# Editing a minibinder against an Mth938-like protein

An arginine on a helix, offering both a positive charge and a long stem to pack against, marks this site on the Mth938-like domain-containing protein from Rhodobacterales.

Target sequence: MRLTEIDFGAAQPVEGYGPGFFRIGGQAHDAPLLVVPGQVRTWGGYEDAEALLELVGQVDVVFIGTGGAVAHIPAGLRTRLEEAGLGVEIMDSPAACRTYNVLLSEQRRVALAVLPVG

Starting binder, 92 residues: GYPISLDKNPEEKSVFVYLKDIKTGRWFFLEIEVEIGEEELSEKEIKELKEFGEEMKKKYGIEIFLFGVAPVKKIKKLFKKIEKVVEEYKNQ

This is the structural model for those sequences.
Amino acid sequence: MRLTEIDFGAAQPVEGYGPGFFRIGGQAHDAPLLVVPGQVRTWGGYEDAEALLELVGQVDVVFIGTGGAVAHIPAGLRTRLEEAGLGVEIMDSPAACRTYNVLLSEQRRVALAVLPVG
Amino acid sequence: GYPISLDKNPEEKSVFVYLKDIKTGRWFFLEIEVEIGEEELSEKEIKELKEFGEEMKKKYGIEIFLFGVAPVKKIKKLFKKIEKVVEEYKNQ
Repeated sequence: MRLTEIDFGAAQPVEGYGPGFFRIGGQAHDAPLLVVPGQVRTWGGYEDAEALLELVGQVDVVFIGTGGAVAHIPAGLRTRLEEAGLGVEIMDSPAACRTYNVLLSEQRRVALAVLPVG
Repeated sequence: GYPISLDKNPEEKSVFVYLKDIKTGRWFFLEIEVEIGEEELSEKEIKELKEFGEEMKKKYGIEIFLFGVAPVKKIKKLFKKIEKVVEEYKNQ
């Protein structure tokens, strides 16, 4: 059993979460949150499709975290993103954070858009 | 604060451990196979987890981030495994 060193490059992993926030880079950030390698910013949630569309060409997949439990996203939102060429994966926010960290550690071009867990 | 992320996915038989060396900023990953229980961690066990994190930070300068912790059996065995790996890293 041994440590594997990770090079996150300019990106920072999700370190944890609690009611209404996600911790990244040693700082708590209010949800909903949009995370791309090198940038953490607020996200307007499902109504803020434009923030997600800006990811086209920057990342291959966005992980959309639906909050404390798996839920549907608006059908028009998913279709709009996929037709623009952005991969979309939907899961609860804790799973989205874990999956984001794994793929980030593999040097994959991924982003994370998460609703609060609590 | 010390981040504790409790995960209710009982099909995972491992805890994902991310470690950050505070002095160097270097990140490390460790996956530890654990025994999964049927009950969530008690308030006492959550407190022990937080105390362990503070001890590792104080003693070794290592921040520890755990995903998939609940429901884990024999949490102190998990602590011993993590500390052994960290101690070996620091003694290099």

All structures and outcomes here are computed predictions, unconfirmed by experiment. Each candidate edits the incumbent, the best binder so far. Residues belong to the binder unless marked as the target's.

## Phe29 to Gln

Problem: Does this third-strand position need a ring?

Solution: Predicted binding is about unchanged. Like phenylalanine, glutamine makes a backbone hydrogen bond with target Thr4 and rests against target Ile6, although the binder shifts. The starting design stays.

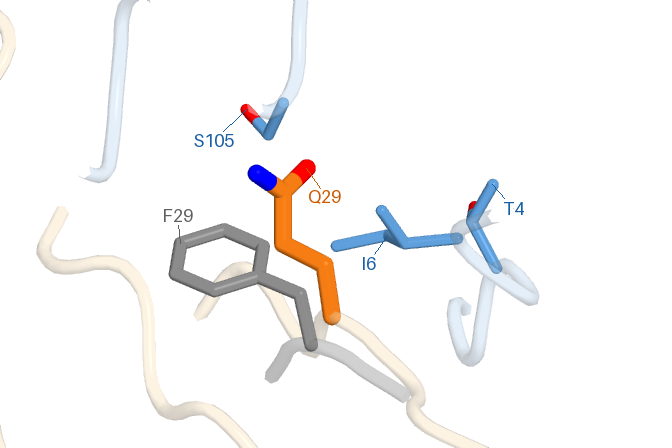
Phe29 (gray) to Gln (orange), with target Thr4, Ile6 and Ser105 in blue. Throughout, dashed lines are the polar contacts of just the one model drawn; only those that persist from model to model count as bonds in the text.

## Trp27 to Met, Ile32 to Trp, Phe67 to His

Problem: What follows from reshaping the third and fourth strands?

Solution: Predicted binding is far weaker, and no reliable pose emerges. Trp27 had covered target Phe8, Pro13 and Glu15; Ile32, target Met1; and Phe67, target Val14, Glu15 and Arg98. Disrupted packing is plausible, but no single edit can be blamed.

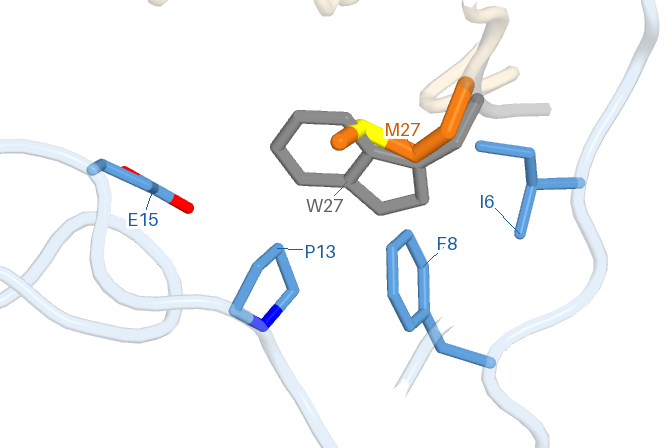
Trp27 to Met, with target Ile6, Phe8, Pro13 and Glu15.

## Asn9 to Met

Problem: How does a nonpolar side chain fare in this loop?

Solution: The predicted effect is negative. Asparagine grazed target Arg98, while methionine finds no lasting partner. The binder shifts, losing first-strand contacts with target Tyr17 and Arg98, which may contribute.

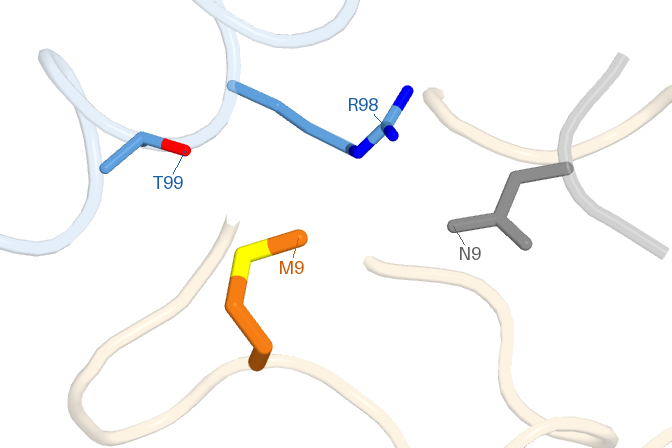
Asn9 to Met, the old binder overlaid on the new pose, with target Arg98 and Thr99.

## Pro3 to Glu

Problem: Does a charge in the opening loop matter?

Solution: The candidate is about level by the score and is not kept. Proline brushed target Glu15, whereas glutamate lies against target Phe21. Losing Leu6's hydrogen bond to target Tyr17 may offset that gain.

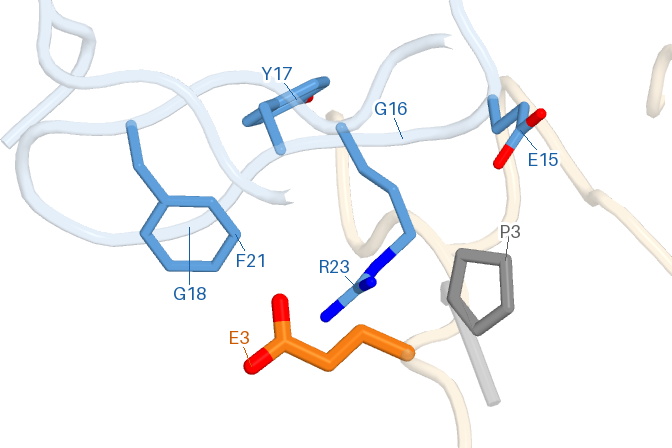
Pro3 to Glu, with target Glu15, Tyr17 and Phe21.

## Lys81 to Leu

Problem: What does removing this second-helix charge do?

Solution: It is predicted to boost binding, giving a new incumbent. Both side chains meet target Met1, whose greasy side chain may suit leucine better. The gain comes despite lost first-strand contacts.

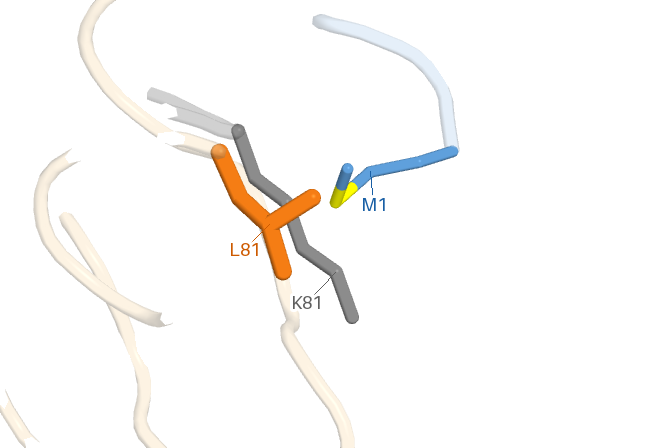
Lys81 to Leu, with target Met1.

## Phe16 to Tyr, Tyr18 to Trp, Leu81 to Lys

Problem: What if the second strand's rings grow and the lysine returns?

Solution: Predicted binding is stronger, and all three edits carry forward. Tyr16 keeps target Val102 and adds target Arg98. Trp18 retains target Phe8 and Asn101, trades target Ile6 for Val102, and hydrogen-bonds to target Ser105. Fuller coverage of the target helix may outweigh Lys81 leaving target Met1.

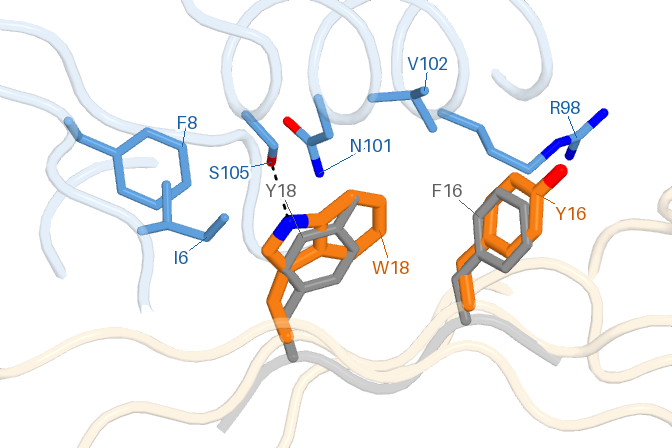
Tyr18 to Trp and Phe16 to Tyr, with target Phe8, Arg98, Asn101, Val102 and Ser105.

## Asn9 to Asp, Phe28 to Lys, Phe65 to Arg, Val85 to Ser

Problem: What comes of greater polarity across loop, sheet and helix?

Solution: The predicted effect is strongly negative, with no trustworthy placement. Phe28 had lain along target Leu3 through Glu5, Phe65 against target Glu15, and Val85 against target Met1 and Leu3. Stripping away this nonpolar surface probably contributes.

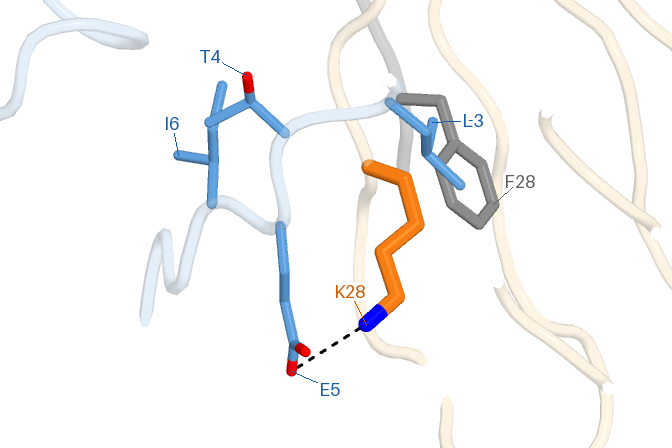
Phe28 to Lys, with target Leu3, Thr4, Glu5 and Ile6.

## Pro10 to Ser, Leu30 to Met, Glu55 to Lys, Pro71 to Arg

Problem: How do edits to two loops, the third strand and the first helix combine?

Solution: The candidate is superior by the score and becomes the incumbent. Flexible Met30 reaches target Met1 and Leu3, where leucine met only the latter. Position 10 still skims target Arg98, and positions 55 and 71 remain outside the interface. Asn9 and Leu6 gain hydrogen bonds to target Gly68 and Tyr17, respectively. The credit cannot be divided.

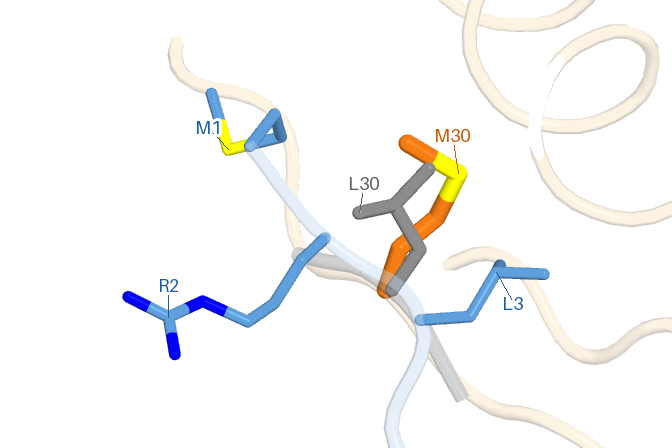
Leu30 to Met, with target Met1, Arg2 and Leu3.

## Trp18 to Phe

Problem: Does ring size matter at this second-strand position?

Solution: The edit is predicted to diminish binding sharply. Phenylalanine touches target Ile6, Phe8 and Asn101 but loses target Val102 and the hydrogen bond to target Ser105. Tryptophan's reach and ring NH are the likely advantages.

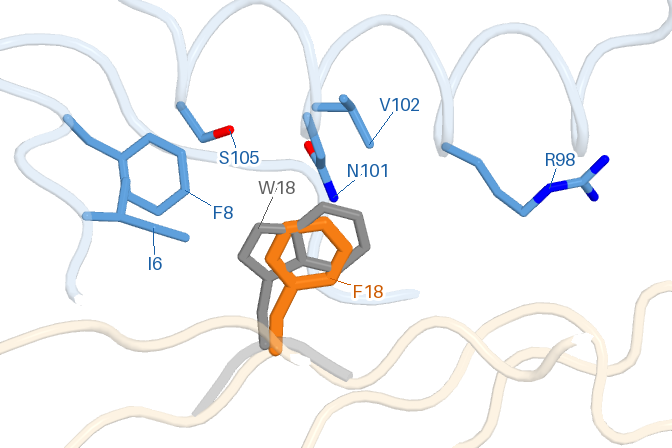
Trp18 to Phe, with target Ile6, Phe8, Asn101, Val102 and Ser105.

## Arg26 to Ser

Problem: What happens without this third-strand charge?

Solution: Predicted binding hardly moves, and the incumbent stays. A salt bridge with target Glu5 dwindles to a glancing touch, suggesting that the pairing adds little.

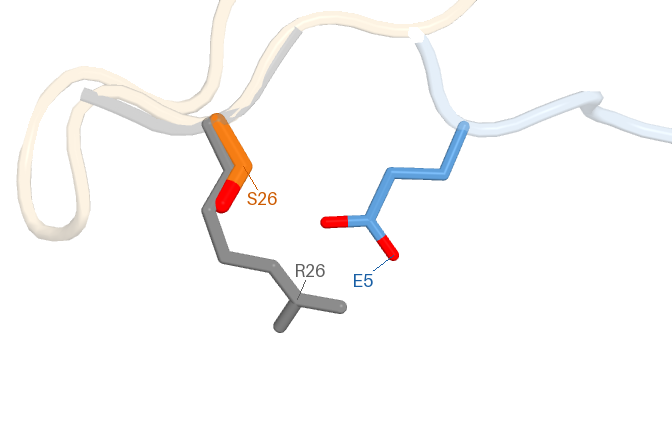
Arg26 to Ser, with target Glu5.

## Asp7 to Ile, Leu19 to Phe, Arg26 to His, Val85 to Met

Problem: How do fewer charges and more nonpolar bulk fare in the sheet and second helix?

Solution: The candidate is far inferior by the score. Ile7 gives up aspartate's salt bridge to target Arg98 and its contact with target Pro94, a possible cause. Phe19 settles against target Leu3, His26 hydrogen-bonds to target Glu5, and Met85 keeps valine's partners, apparently without compensating.

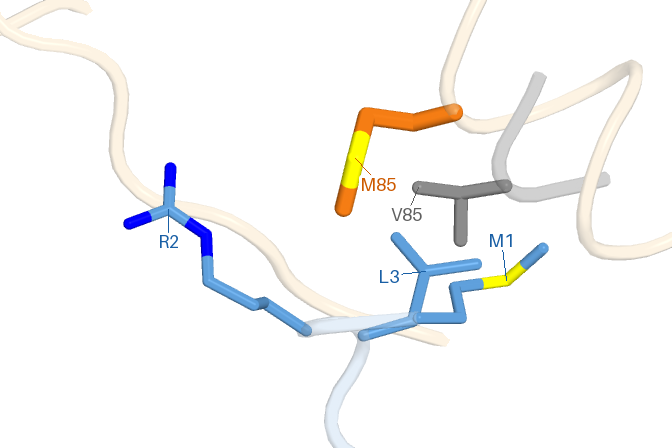
Val85 to Met, with target Met1, Arg2 and Leu3.

## Glu12 to Asp

Problem: What does shortening this loop acid do?

Solution: The predicted effect is roughly neutral, so Glu12 stays. The shorter side chain loses the salt bridge with target Arg98, perhaps balanced by a new hydrogen bond from Asn9 to target Asp92.

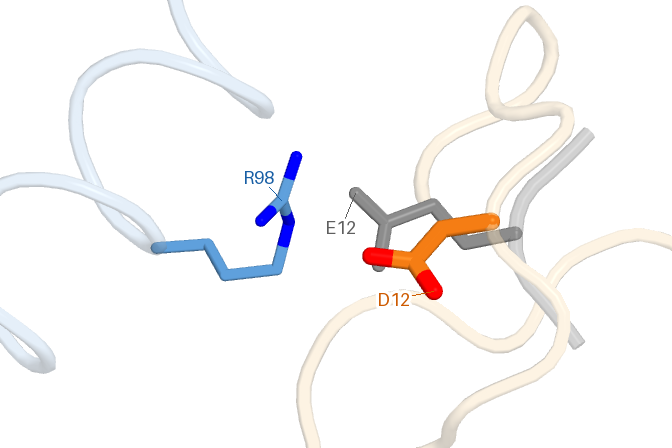
Glu12 to Asp, with target Arg98.

## Phe29 to Ala

Problem: Is a methyl group enough at this third-strand position?

Solution: Predicted binding is much weaker. The backbone bond to target Thr4 and contact with target Ile6 both survive, so local contacts do not explain the drop. Since glutamine was tolerated earlier, side-chain bulk may matter.

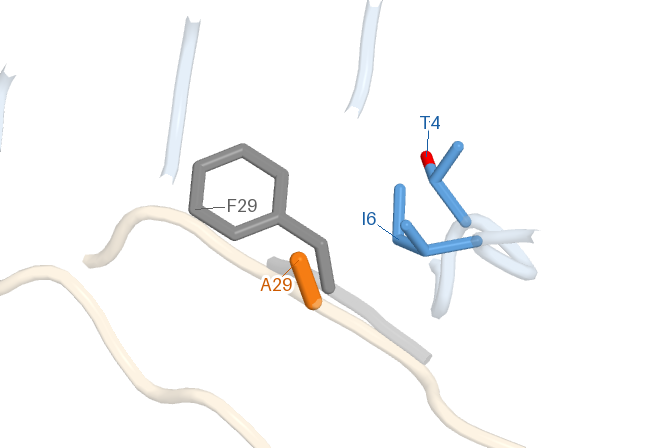
Phe29 to Ala, with target Thr4 and Ile6.

## Glu12 to Asp, Tyr16 to Asp, Trp27 to Arg

Problem: What if the shorter loop acid accompanies two new charges in the sheet?

Solution: These edits are predicted to diminish binding greatly. The binder docks differently, with Arg27 pairing with target Glu106 and Asp12 with target Arg23. These salt bridges seem poor substitutes for aromatic packing against target Phe8, Pro13 and Val102.

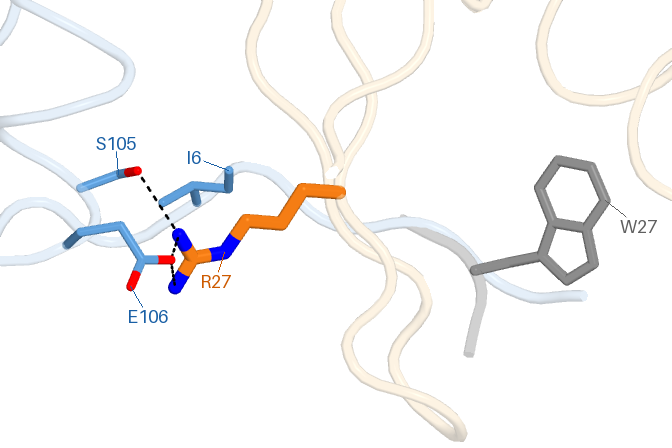
Trp27 to Arg, the old binder overlaid on the new pose, with target Ile6, Ser105 and Glu106.

## Tyr16 to Asp, Trp27 to Val, Phe28 to Asn, Glu31 to Ser

Problem: How do smaller side chains fare on the second and third strands?

Solution: The predicted effect is heavily negative. Asp16 forms a salt bridge with target Arg98 but leaves target Val102, and Val27 loses target Pro13. Asn28 adds a hydrogen bond to the backbone of target Glu5, while position 31 stays unengaged. Again, polar gains appear not to replace broad rings.

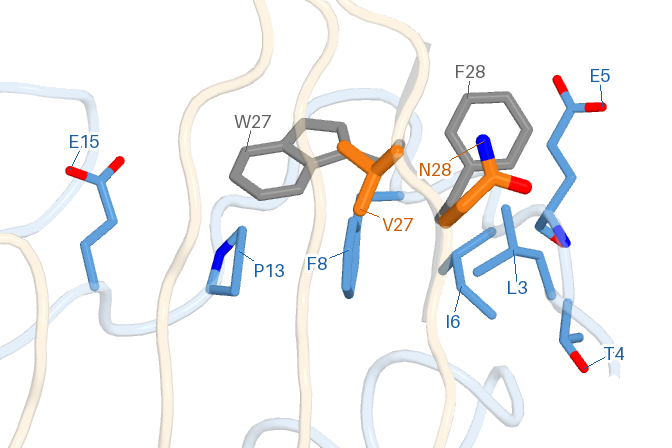
Trp27 to Val and Phe28 to Asn, with target Leu3, Glu5, Phe8 and Pro13.

## Ser10 to Glu, Phe29 to Gln, Glu33 to Tyr, Val85 to Ile

Problem: How does Gln29 fare alongside other loop, strand and helix edits?

Solution: By the score, this candidate is much inferior. Gln29 keeps phenylalanine's contacts, Ile85 loses target Met1, and neither Glu10 nor Tyr33 engages steadily. The binder shifts and releases target Tyr17, but that also happened with Gln29 alone, so the cause is unclear.

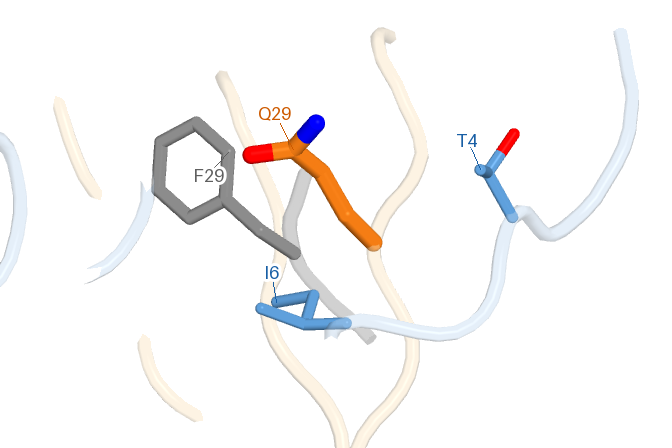
Phe29 to Gln, with target Thr4 and Ile6.

## Asn9 to Asp

Problem: What does turning this loop amide into an acid do by itself?

Solution: Predicted binding holds about steady, and Asn9 stays. Aspartate lacks the amide's donor and loses the hydrogen bond to the backbone of target Gly68, which therefore seems dispensable.

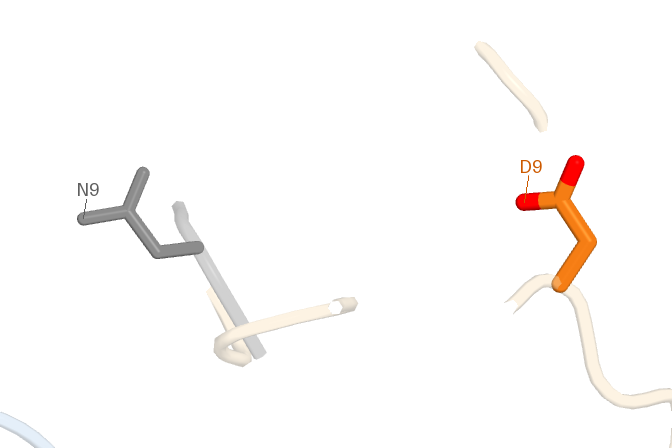
Asn9 to Asp, the old binder overlaid on the new pose.

## Trp18 to Tyr, Gly53 to Ala, Lys55 to Glu, Arg71 to Pro

Problem: What if three starting residues return, along with a first-helix alanine?

Solution: Predicted binding is far weaker. Of these positions, only 18 contacts the target. Tyrosine, like phenylalanine, regains target Ile6 but loses target Val102 and Ser105, making it the likeliest cause, though it is not isolated here.

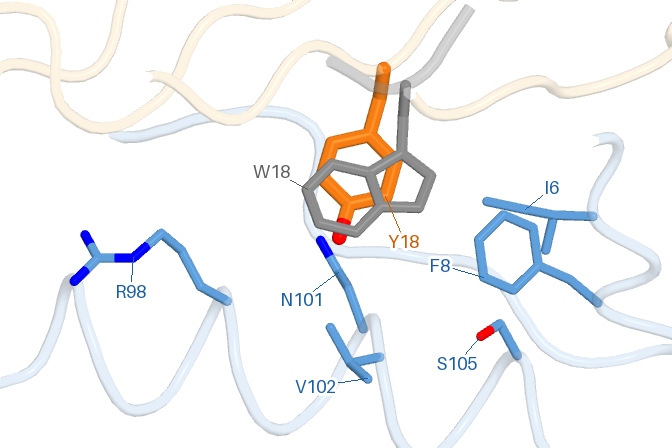
Trp18 to Tyr, with target Ile6, Phe8, Asn101, Val102 and Ser105.

## What this target wants

The best design combines Pro10 to Ser, Phe16 to Tyr, Tyr18 to Trp, Leu30 to Met, Glu55 to Lys and Pro71 to Arg. Its predicted binding is far stronger than the starting binder's, and its modelled interface is confident.

Final sequence: GYPISLDKNSEEKSVYVWLKDIKTGRWFFMEIEVEIGEEELSEKEIKELKEFGEKMKKKYGIEIFLFGVARVKKIKKLFKKIEKVVEEYKNQ

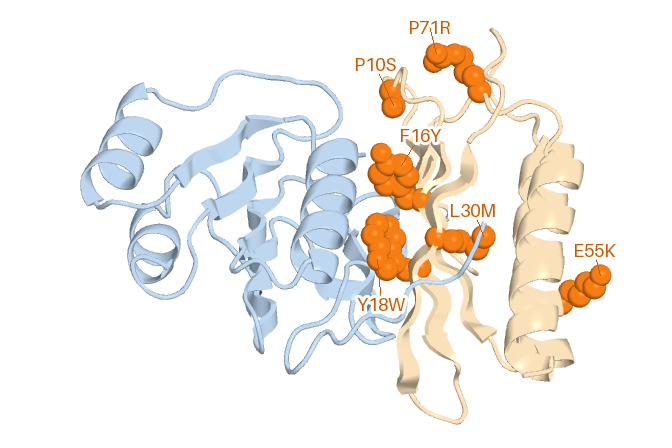
The final complex, with the target pale blue, the binder pale orange and changed side chains as orange spheres.

The predictions favor an aromatic sheet face. The clearest preference is for Trp18, which spans target Phe8, Asn101 and Val102 and hydrogen-bonds to target Ser105. They also favor a third strand that pairs its backbone with target Thr4 and Ile6, carrying rings at 27 and 28 and more bulk than alanine at 29.

Met30, Val85 and Tyr89 supply nonpolar cover for the target's Met1 and Leu3 patch. Around target Arg98, Tyr16 and Phe67 provide packing while Asp7 and Glu12 provide opposite charge. Support for most of these positions comes only from combined edits.

The polar contacts of Asn9, Glu12 and Arg26 each appear expendable, although methionine at 9 is disfavored. Above all, the predictions argue against shrinking Trp18, cutting Phe29 to alanine, or exchanging several interface rings for small or charged side chains.